# Minibinder design against a Geminicoccus phage tail protein

A proline sits at the heart of this binding site, on a helical surface shared with a tyrosine, a leucine and a pair of alanines, and bordered by loops. The target is a phage tail protein from Geminicoccus, or possibly one domain of it. All structures and binding outcomes here are predicted, not measured.

Target sequence: MAAISDFFDGMHGVIFPFGGTTAPAGFLMCDGKEYSRLQYPALYAVLLTRFGSSDGDQLFKVPDLRGRVIAGVDNMGGTAAGRLTTAGSGVNGAVLGADGGEQAHTLTVPEIPAHTHADSRYTGTNPGAGSPVAGTGATAVIGQAQGGSTGGGLPHNNVQPTLVLNYIIKT

Starting binder, 69 residues: SFEEEVKEIMSFVKMLIKKYKKGKITKEEVIKLIKAILSGISEMDTDNEEVKKLYKEIEAMLEEIEKSQ

Co-folded model of the target and the binder:
Amino acid sequence: MAAISDFFDGMHGVIFPFGGTTAPAGFLMCDGKEYSRLQYPALYAVLLTRFGSSDGDQLFKVPDLRGRVIAGVDNMGGTAAGRLTTAGSGVNGAVLGADGGEQAHTLTVPEIPAHTHADSRYTGTNPGAGSPVAGTGATAVIGQAQGGSTGGGLPHNNVQPTLVLNYIIKT
Amino acid sequence: SFEEEVKEIMSFVKMLIKKYKKGKITKEEVIKLIKAILSGISEMDTDNEEVKKLYKEIEAMLEEIEKSQ
């Protein structure tokens, strides 16, 4: 009787989407946990400390894919595709293990489309002393009103249609 | 870079051999660990000459341990 890990003998560091809640034998959840290099030496030889190490000596971390979408490294050893860049997104897609992004975003003024809207002009005859409106006995332009404020400044979500699975990594 | 990765792996192997020579791990344990490291290295770019050299150097160290005692 063969365990699933025997079927995948070798393939250290390969990551699979997984529909179950507990990693099978020979796999770990990609949840950013830290492990001994002595416990998983083959996996360590593939990952090294690319995903971190709290002691720099005996431990290493697995990738943390919780709540993250995977993107391919932008160059994969060749010419950069230019699809995931620090300048464009804040994520350096050329670096294996780089992360970033945000669940929600609050628009800033430079991010809204340029636009104009009409304002109200106050016109009228000169109303006499005590009036806030200056004008003449005929019709005159006497003041300008600011347009009212709009927009609540609340963030919008940043989520494409999504189905959530676990990720497992072969030791 | 591959140079840094190669140095890190070799440092780990040398540390394992040091533990074995100090009696902190058994011959069987160190052999098992080094074989696992070689298996992990085989998932790297095996066409890279630095990776090939690393593999062969660790293989030679393993053979020396297997023949000891």
């Amino acid at each position: 009787m063969a365990a699933i890990s025997d079927f995948f003998d070798g393939m250290h560091g390969v990551i699979f989407p997984f529909g179950g809640t507990t990693a099978p034998a020979g796999f770990l959840m990609c949840d950013g946990k830290e492990y001994s290099r002595l416990q998983y030496p083959a996996l360590y030889a593939v990952l090294l400390t690319r995903f971190g190490s709290s002691d720099g000596d005996q431990l290493f971390k697995v990738p943390d894919l919780r709540g993250r979408v995977i993107a391919g490294v932008d160059n994969m050893g060749g010419t950069a595709a230019g699809r995931l860049t620090t300048a464009g997104s804040g994520v350096n897609g050329a670096v294996l293990g780089a992360d970033g992004g945000e669940q929600a975003h609050t628009l800033t003024v430079p991010e809204i489309p340029a636009h104009t809207h009409a304002d109200s002009r106050y016109t009228g005859t000169n109303p006499g002393a005590g009036s806030p409106v200056a004008g003449t006995g005929a019709t005159a332009v006497i003041g300008q009103a600011q347009g009212g404020s709009t927009g609540g400044g609340l963030p919008h979500n940043n989520v494409q249609p999504t189905l959530v699975l676990n990720y497992i990594i072969k030791t | 870079s591959f140079e840094e990765e190669v140095k890190e792996i070799m440092s780990f192997v040398k540390m394992l051999i040091k533990k074995y020579k100090k009696g902190k791990i058994t011959k069987e344990e160190v052999i098992k660990l080094i074989k696992a490291i070689l298996s992990g290295i085989s998932e790297m770019d095996t066409d890279n000459e630095e990776v090939k050299k690393l593999y062969k150097e660790i293989e030679a160290m393993l053979e020396e341990i297997e023949k000891s005692q």

The binder's first helix lies against target Arg37, Leu38, Tyr44, Leu48 and Arg50. Its second covers the proline, target Pro41, and reaches the loop holding Met11 and His12. Mutations are always in the binder, and each step is compared with the template, the best design up to that point.

Step 1. Glu8→Val replaces a first-helix glutamate that hydrogen-bonds to target Tyr44 and packs against both Tyr44 and Leu48. Predicted affinity is lower, and the template stays. Valine only grazes the tyrosine, probably because it is too short and has no group to form the hydrogen bond.

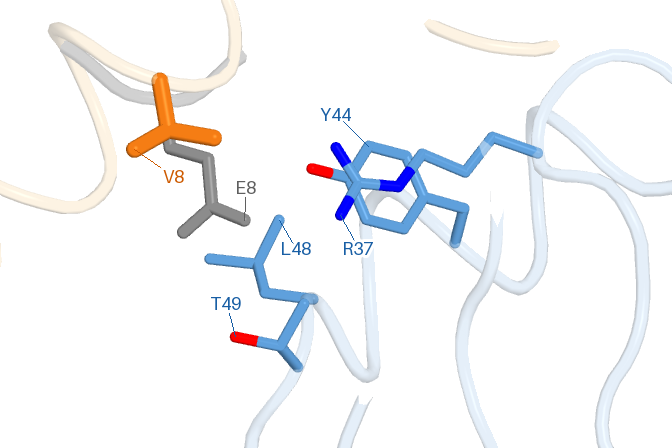
Glu8→Val near target Arg37, Tyr44 and Leu48, with the old side chain in gray, the new one in orange and target residues in blue. Each close-up shows one of several predicted models, with close polar atoms joined by dashes; the text follows the consensus of the predictions, so the two can differ.

Step 2. Ile9→Gln changes the next residue along, which rests on target Leu48. The predicted effect is strongly negative, and the mutation is dropped. No reliable binding pose emerges, so there are no new contacts to inspect. A polar amide may be a poor substitute for a hydrocarbon beside this leucine.

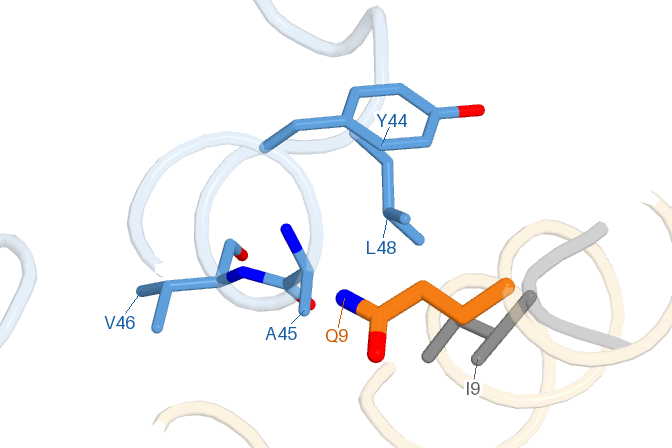
Ile9→Gln, overlaid on the template's pose, with target Tyr44, Ala45, Val46 and Leu48.

Step 3. Phe12→Leu, Leu16→Phe, Leu33→Arg and Ile37→Glu come together. Phe12 lies against target Arg37, Leu38 and Tyr44, while Leu16 brushes Leu38. On the second helix, Leu33 covers target Leu38 and Pro41, and Ile37 meets the same proline. Predicted affinity is far lower, so none is kept. The variant cannot be placed with confidence. Losing an aromatic ring and adding charges over a nonpolar patch could both matter, but no single mutation can be blamed.

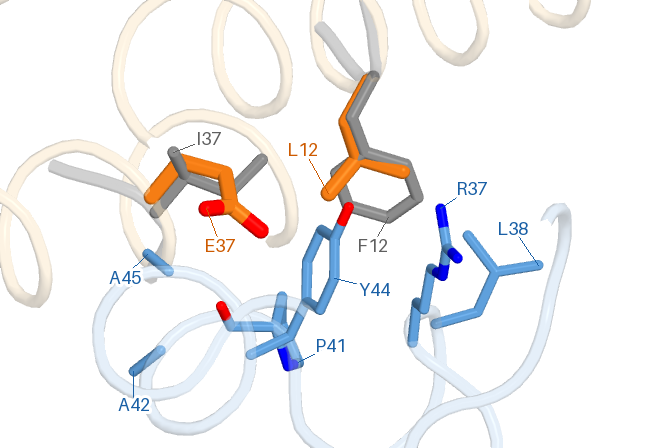
Phe12→Leu and Ile37→Glu, overlaid on the template's pose, with target Arg37, Leu38, Pro41 and Tyr44.

Step 4. Phe12→Tyr adds a hydroxyl to the ring that sits among target Arg37, Leu38 and Tyr44. The predicted effect is negative, and phenylalanine stays. Tyrosine hydrogen-bonds to the backbone of target Arg37 and Leu38 and still packs on Arg37 and Tyr44, but no longer on Leu38. The new bonds may not repay that loss and the cost of stripping water from the hydroxyl.

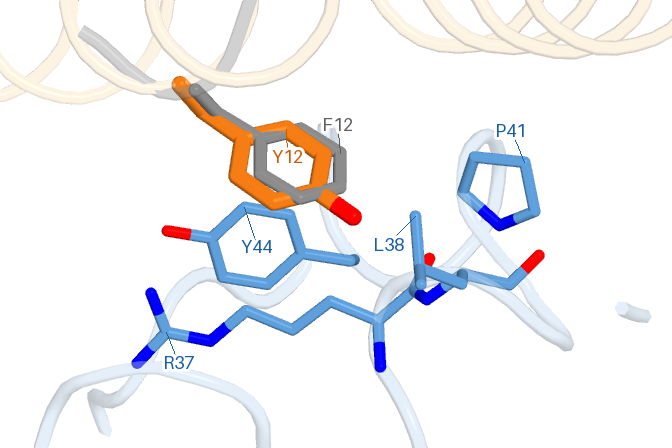
Phe12→Tyr with target Arg37, Leu38, Pro41 and Tyr44.

Step 5. Glu5→Asp, Phe12→Tyr, Leu33→Met and Ile41→Leu are combined. Glu5 packs on target Leu48 and forms a salt bridge with Arg50. Phe12 and Leu33 flank target Leu38, and the binder's Ile41 only skims target Ala45. Predicted affinity falls steeply, leaving the template as it is. There is no dependable pose. The tyrosine, unfavorable alone, may contribute, but the individual shares are unknown.

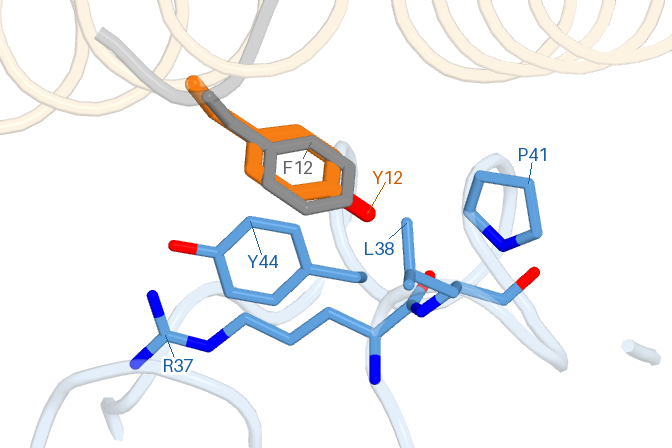
Phe12→Tyr in the combined variant, with target Arg37, Leu38, Pro41 and Tyr44.

Step 6. Glu5→Gln, Leu33→Glu, Ser39→Thr and Glu43→Asn span the interface. Glu5 pairs with target Arg50, Leu33 covers Leu38 and Pro41, and Ser39 hydrogen-bonds to and packs on His12. Glu43 bonds to the backbone of target Met11 and lies against Met11, His12 and Val46. The set has a large negative predicted effect and is discarded. With no trustworthy pose, the cause stays open, though removing the charge that faces the arginine and placing an acid on nonpolar surface are both candidates.

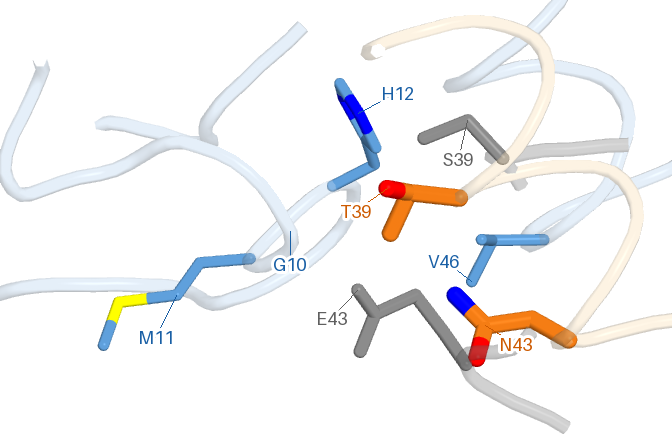
Glu43→Asn and Ser39→Thr with target Gly10, Met11, His12 and Val46.

Step 7. Glu5→Lys reverses the charge of the residue that touches target Leu48 and pairs with Arg50. Predicted affinity goes down, and the template is unchanged. Lysine keeps the Leu48 contact, and binder Leu16 now packs on target Leu38. However, a positive charge sits close to Arg50, so repulsion in place of a salt bridge is the likely explanation.

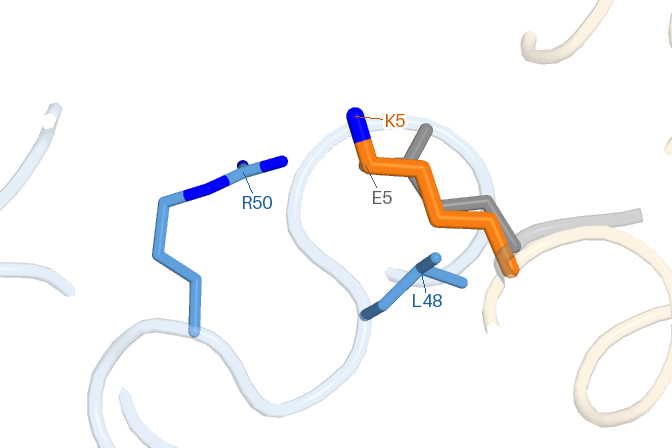
Glu5→Lys with target Leu48 and Arg50.

Step 8. Glu8→Asp keeps the charge but shortens the side chain that bonds to target Tyr44 and rests on Leu48. The predicted effect is negative, so glutamate remains. Aspartate makes only glancing contact with target Arg37, Tyr44 and Thr49, and binder Ser39 loses its packing on target His12. Charge without reach seems insufficient here.

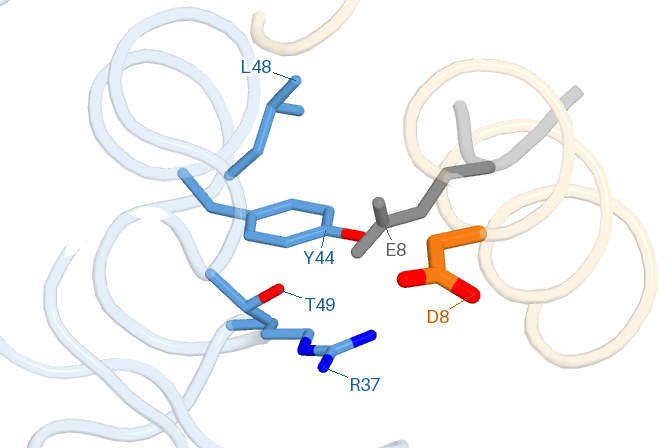
Glu8→Asp with target Arg37, Tyr44, Leu48 and Thr49.

Step 9. Glu8→Thr puts a small hydroxyl-bearing residue in place of the same partner of target Tyr44 and Leu48. Predicted affinity is much lower, and the mutation is set aside. Threonine hardly reaches the tyrosine, although binder Glu43 picks up target Gly10. Like valine and aspartate, it appears too short. The contacts do not explain why it fares worse than either.

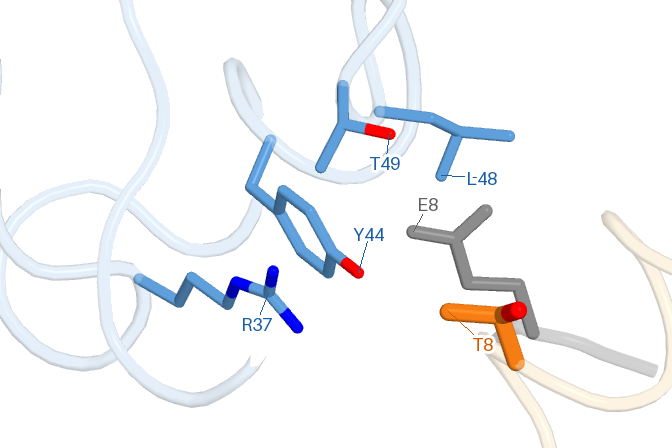
Glu8→Thr with target Arg37, Tyr44, Leu48 and Thr49.

Step 10. Leu16→Glu, Leu33→Phe, Gly40→Pro and Glu43→Asp are made at once. Leu16 brushes target Leu38, and Leu33 covers Leu38 and Pro41. Gly40 lightly touches target His12, Ala42, Ala45 and Val46, while Glu43 holds the Met11 backbone. The predicted effect is heavily negative, and the template stands. No convincing complex is obtained. Proline tends to disrupt a helix, which makes it a suspect, though it is not tested alone.

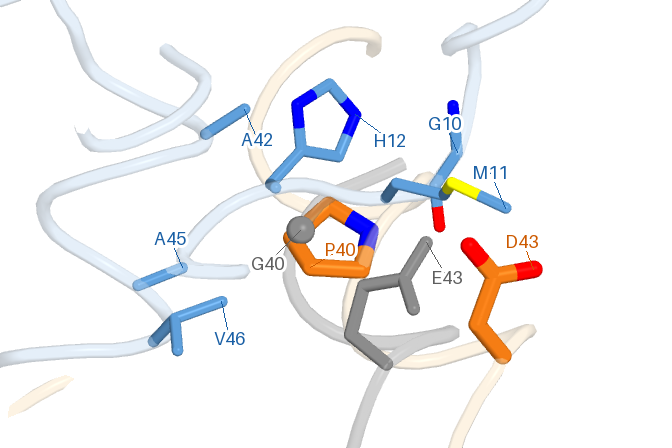
Gly40→Pro and Glu43→Asp with target Met11, His12, Ala42, Ala45 and Val46.

Step 11. Leu33→Phe, now by itself, enlarges the residue lying over target Leu38 and Pro41. This gives a lower predicted affinity and is not retained. The ring keeps Leu38 but loses the proline, suggesting that a rigid, flat side chain has trouble fitting against both.

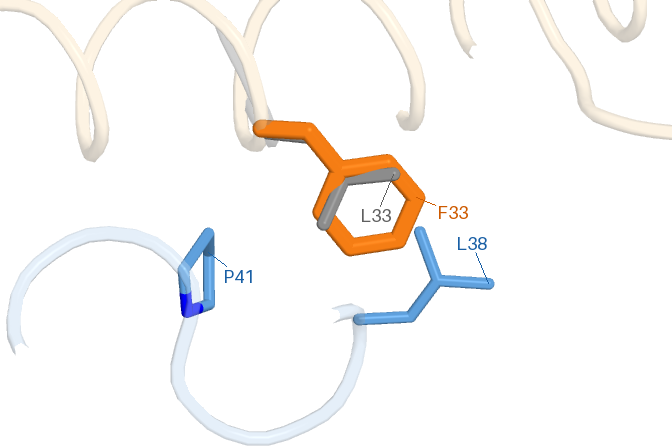
Leu33→Phe with target Leu38 and Pro41.

Step 12. Glu8→Asp, Phe12→Trp, Leu33→Val and Glu43→Arg alter, in that order, partners of target Tyr44 and Leu48; of Arg37, Leu38 and Tyr44; of Leu38 and Pro41; and of Met11, His12 and Val46. Their joint predicted effect is negative, and none carries forward. Asp8 scarcely touches target Tyr44. Trp12 leaves that tyrosine, keeps Arg37 and Leu38, and bonds to the target's Asp57 backbone. Val33 preserves the leucine's contacts, while Arg43 bonds to the target's Gly10 backbone and packs on Gly10 and Val46. A looser hold on Tyr44 may be responsible, in line with step 8.

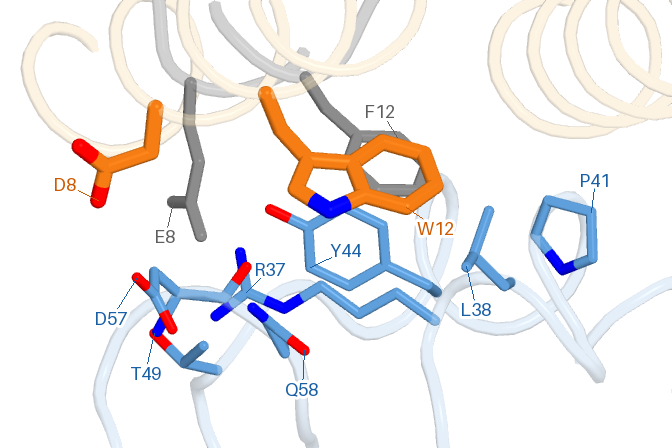
Phe12→Trp and Glu8→Asp with target Arg37, Leu38, Tyr44 and Asp57.

Step 13. Glu5→Asp, alone this time, shortens the acid that meets target Leu48 and Arg50. Predicted affinity is higher, and this design becomes the template. Aspartate keeps both the packing and the salt bridge, and binder Glu43 gains a hydrogen bond to the backbone of target His12. The shorter side chain may form the same ion pair with less loss of flexibility. Its presence in step 5 shows how a group can mask a useful mutation.

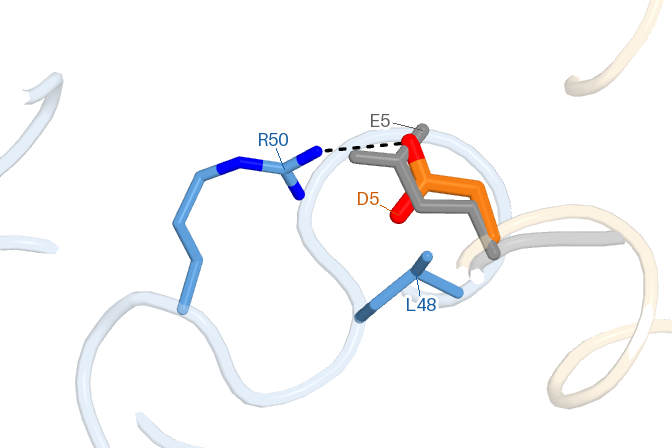
Glu5→Asp with target Leu48 and Arg50.

Step 14. Ile37→Val trims a methylene from a residue packed on target Pro41. The predicted effect is positive, so valine joins Asp5 in the template. It touches target Pro41 and Ala45 only lightly, but binder Phe12 now packs on the proline. The smaller residue plausibly lets the ring settle closer.

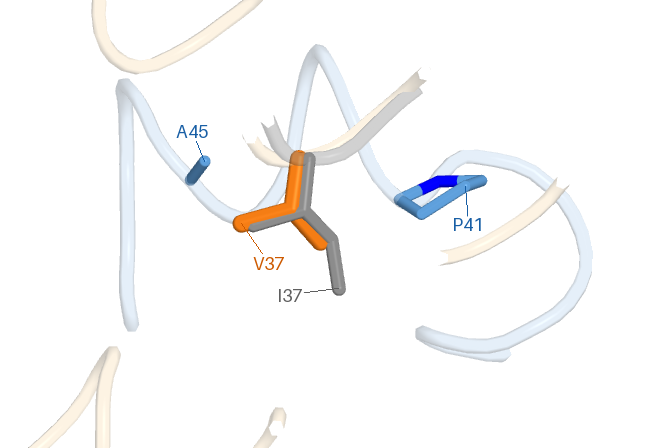
Ile37→Val with target Pro41 and Ala45.

Step 15. Leu16→Ile, Leu33→Arg, Gly40→Ala and Ile65→Val are introduced together. Leu16 skims target Leu38, Leu33 covers Leu38 and Pro41, and Gly40 sits loosely by His12, Ala42, Ala45 and Val46. Ile65, in the third helix, has no lasting target contact. Predicted affinity is higher, and all four enter the template. Ile16 packs on target Leu38. Arg33 keeps the leucine's contacts and adds a hydrogen bond to the Leu38 backbone. Ala40 packs on target His12 and Ala42, while Val65 stays out of the interface.

Elsewhere, binder Glu8 gains a salt bridge to target Arg37, Lys19 reaches Leu38, and Ala36 meets Ala42. Packing is lost between binder Glu8 and target Tyr44, Ile9 and Leu48, and Glu43 and His12. Closer contact around the target's Leu38 and Ala42 may outweigh these losses, but the gain belongs to the set as a whole.

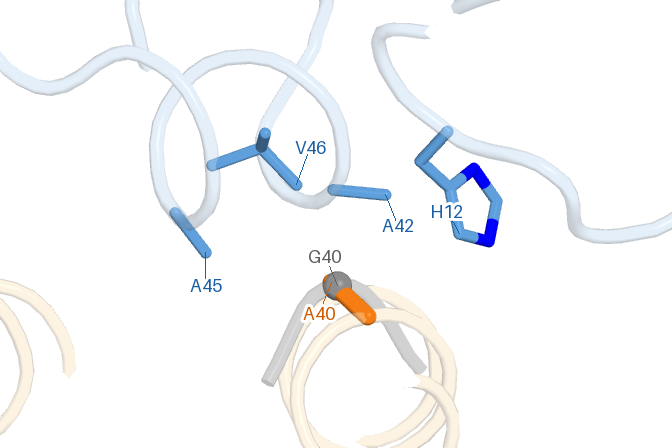
Gly40→Ala with target His12, Ala42, Ala45 and Val46.

Step 16. Glu8→Asp, Phe12→Leu, Met15→Leu and Ile16→Thr all fall on the first helix. Glu8 engages target Arg37, Tyr44 and Leu48, Phe12 packs on Arg37, Pro41 and Tyr44, and Met15 and Ile16 both rest on Leu38. Predicted affinity is far lower, and the set is rejected. Asp8 loses the salt bridge and hydrogen bond, and Thr16 barely reaches target Leu38. Leu12 keeps the ring's partners and adds Leu38, which Leu15 also touches. Binder Ile9 gains target Ala45, while Ala36 loses Pro41. Weaker contact at positions 8 and 16 is a likely cause, though the mutations cannot be separated.

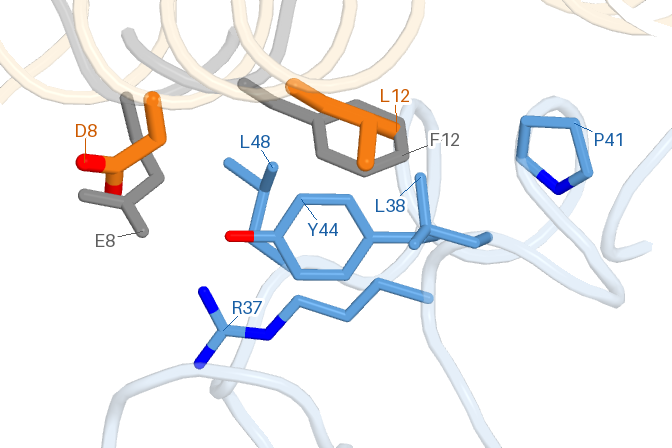
Phe12→Leu and Glu8→Asp with target Arg37, Leu38, Pro41, Tyr44 and Leu48.

The best design is the template from step 15, carrying Glu5→Asp, Leu16→Ile, Leu33→Arg, Ile37→Val, Gly40→Ala and Ile65→Val. Its predicted affinity is far higher than that of the starting binder, and its interface is modelled with confidence.

Final binder: SFEEDVKEIMSFVKMIIKKYKKGKITKEEVIKRIKAVLSAISEMDTDNEEVKKLYKEIEAMLEEVEKSQ

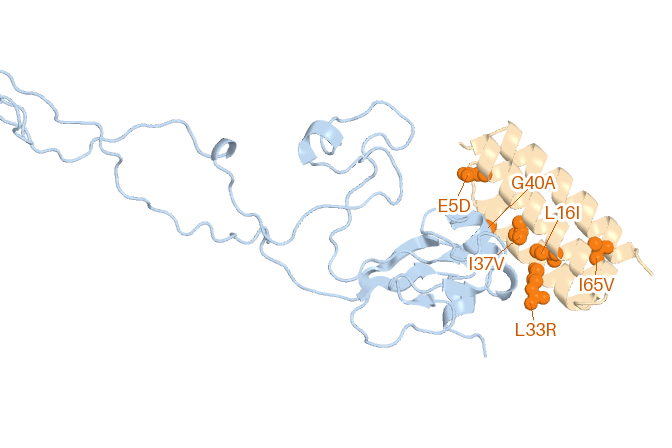
The final complex, with the target in pale blue, the binder in pale orange and side chains that differ from the start as orange spheres.

The predictions favor a binder that covers the target's Leu38, Pro41 and Tyr44 closely, with acids facing the nearby arginines. Binder position 5 suits an acid against target Arg50, preferably aspartate, while position 8 needs the length of glutamate to reach target Arg37 and Tyr44. Isoleucine is preferred at 9 and phenylalanine at 12. In the best model, binder Met15, Ile16, Lys19 and Arg33 surround target Leu38, and the small Ala36, Val37 and Ala40 fit over target Pro41 and Ala42. Binder Ser39 and Glu43 hydrogen-bond to the target's Met11–His12 loop. Support for Ile16, Arg33 and Ala40 comes only from their combination.

The predictions argue against lysine at binder position 5, short side chains at 8, glutamine at 9, tyrosine at 12 and phenylalanine at 33. Proline at 40 and acids over the nonpolar patch also merit caution, although they are tested only alongside other mutations.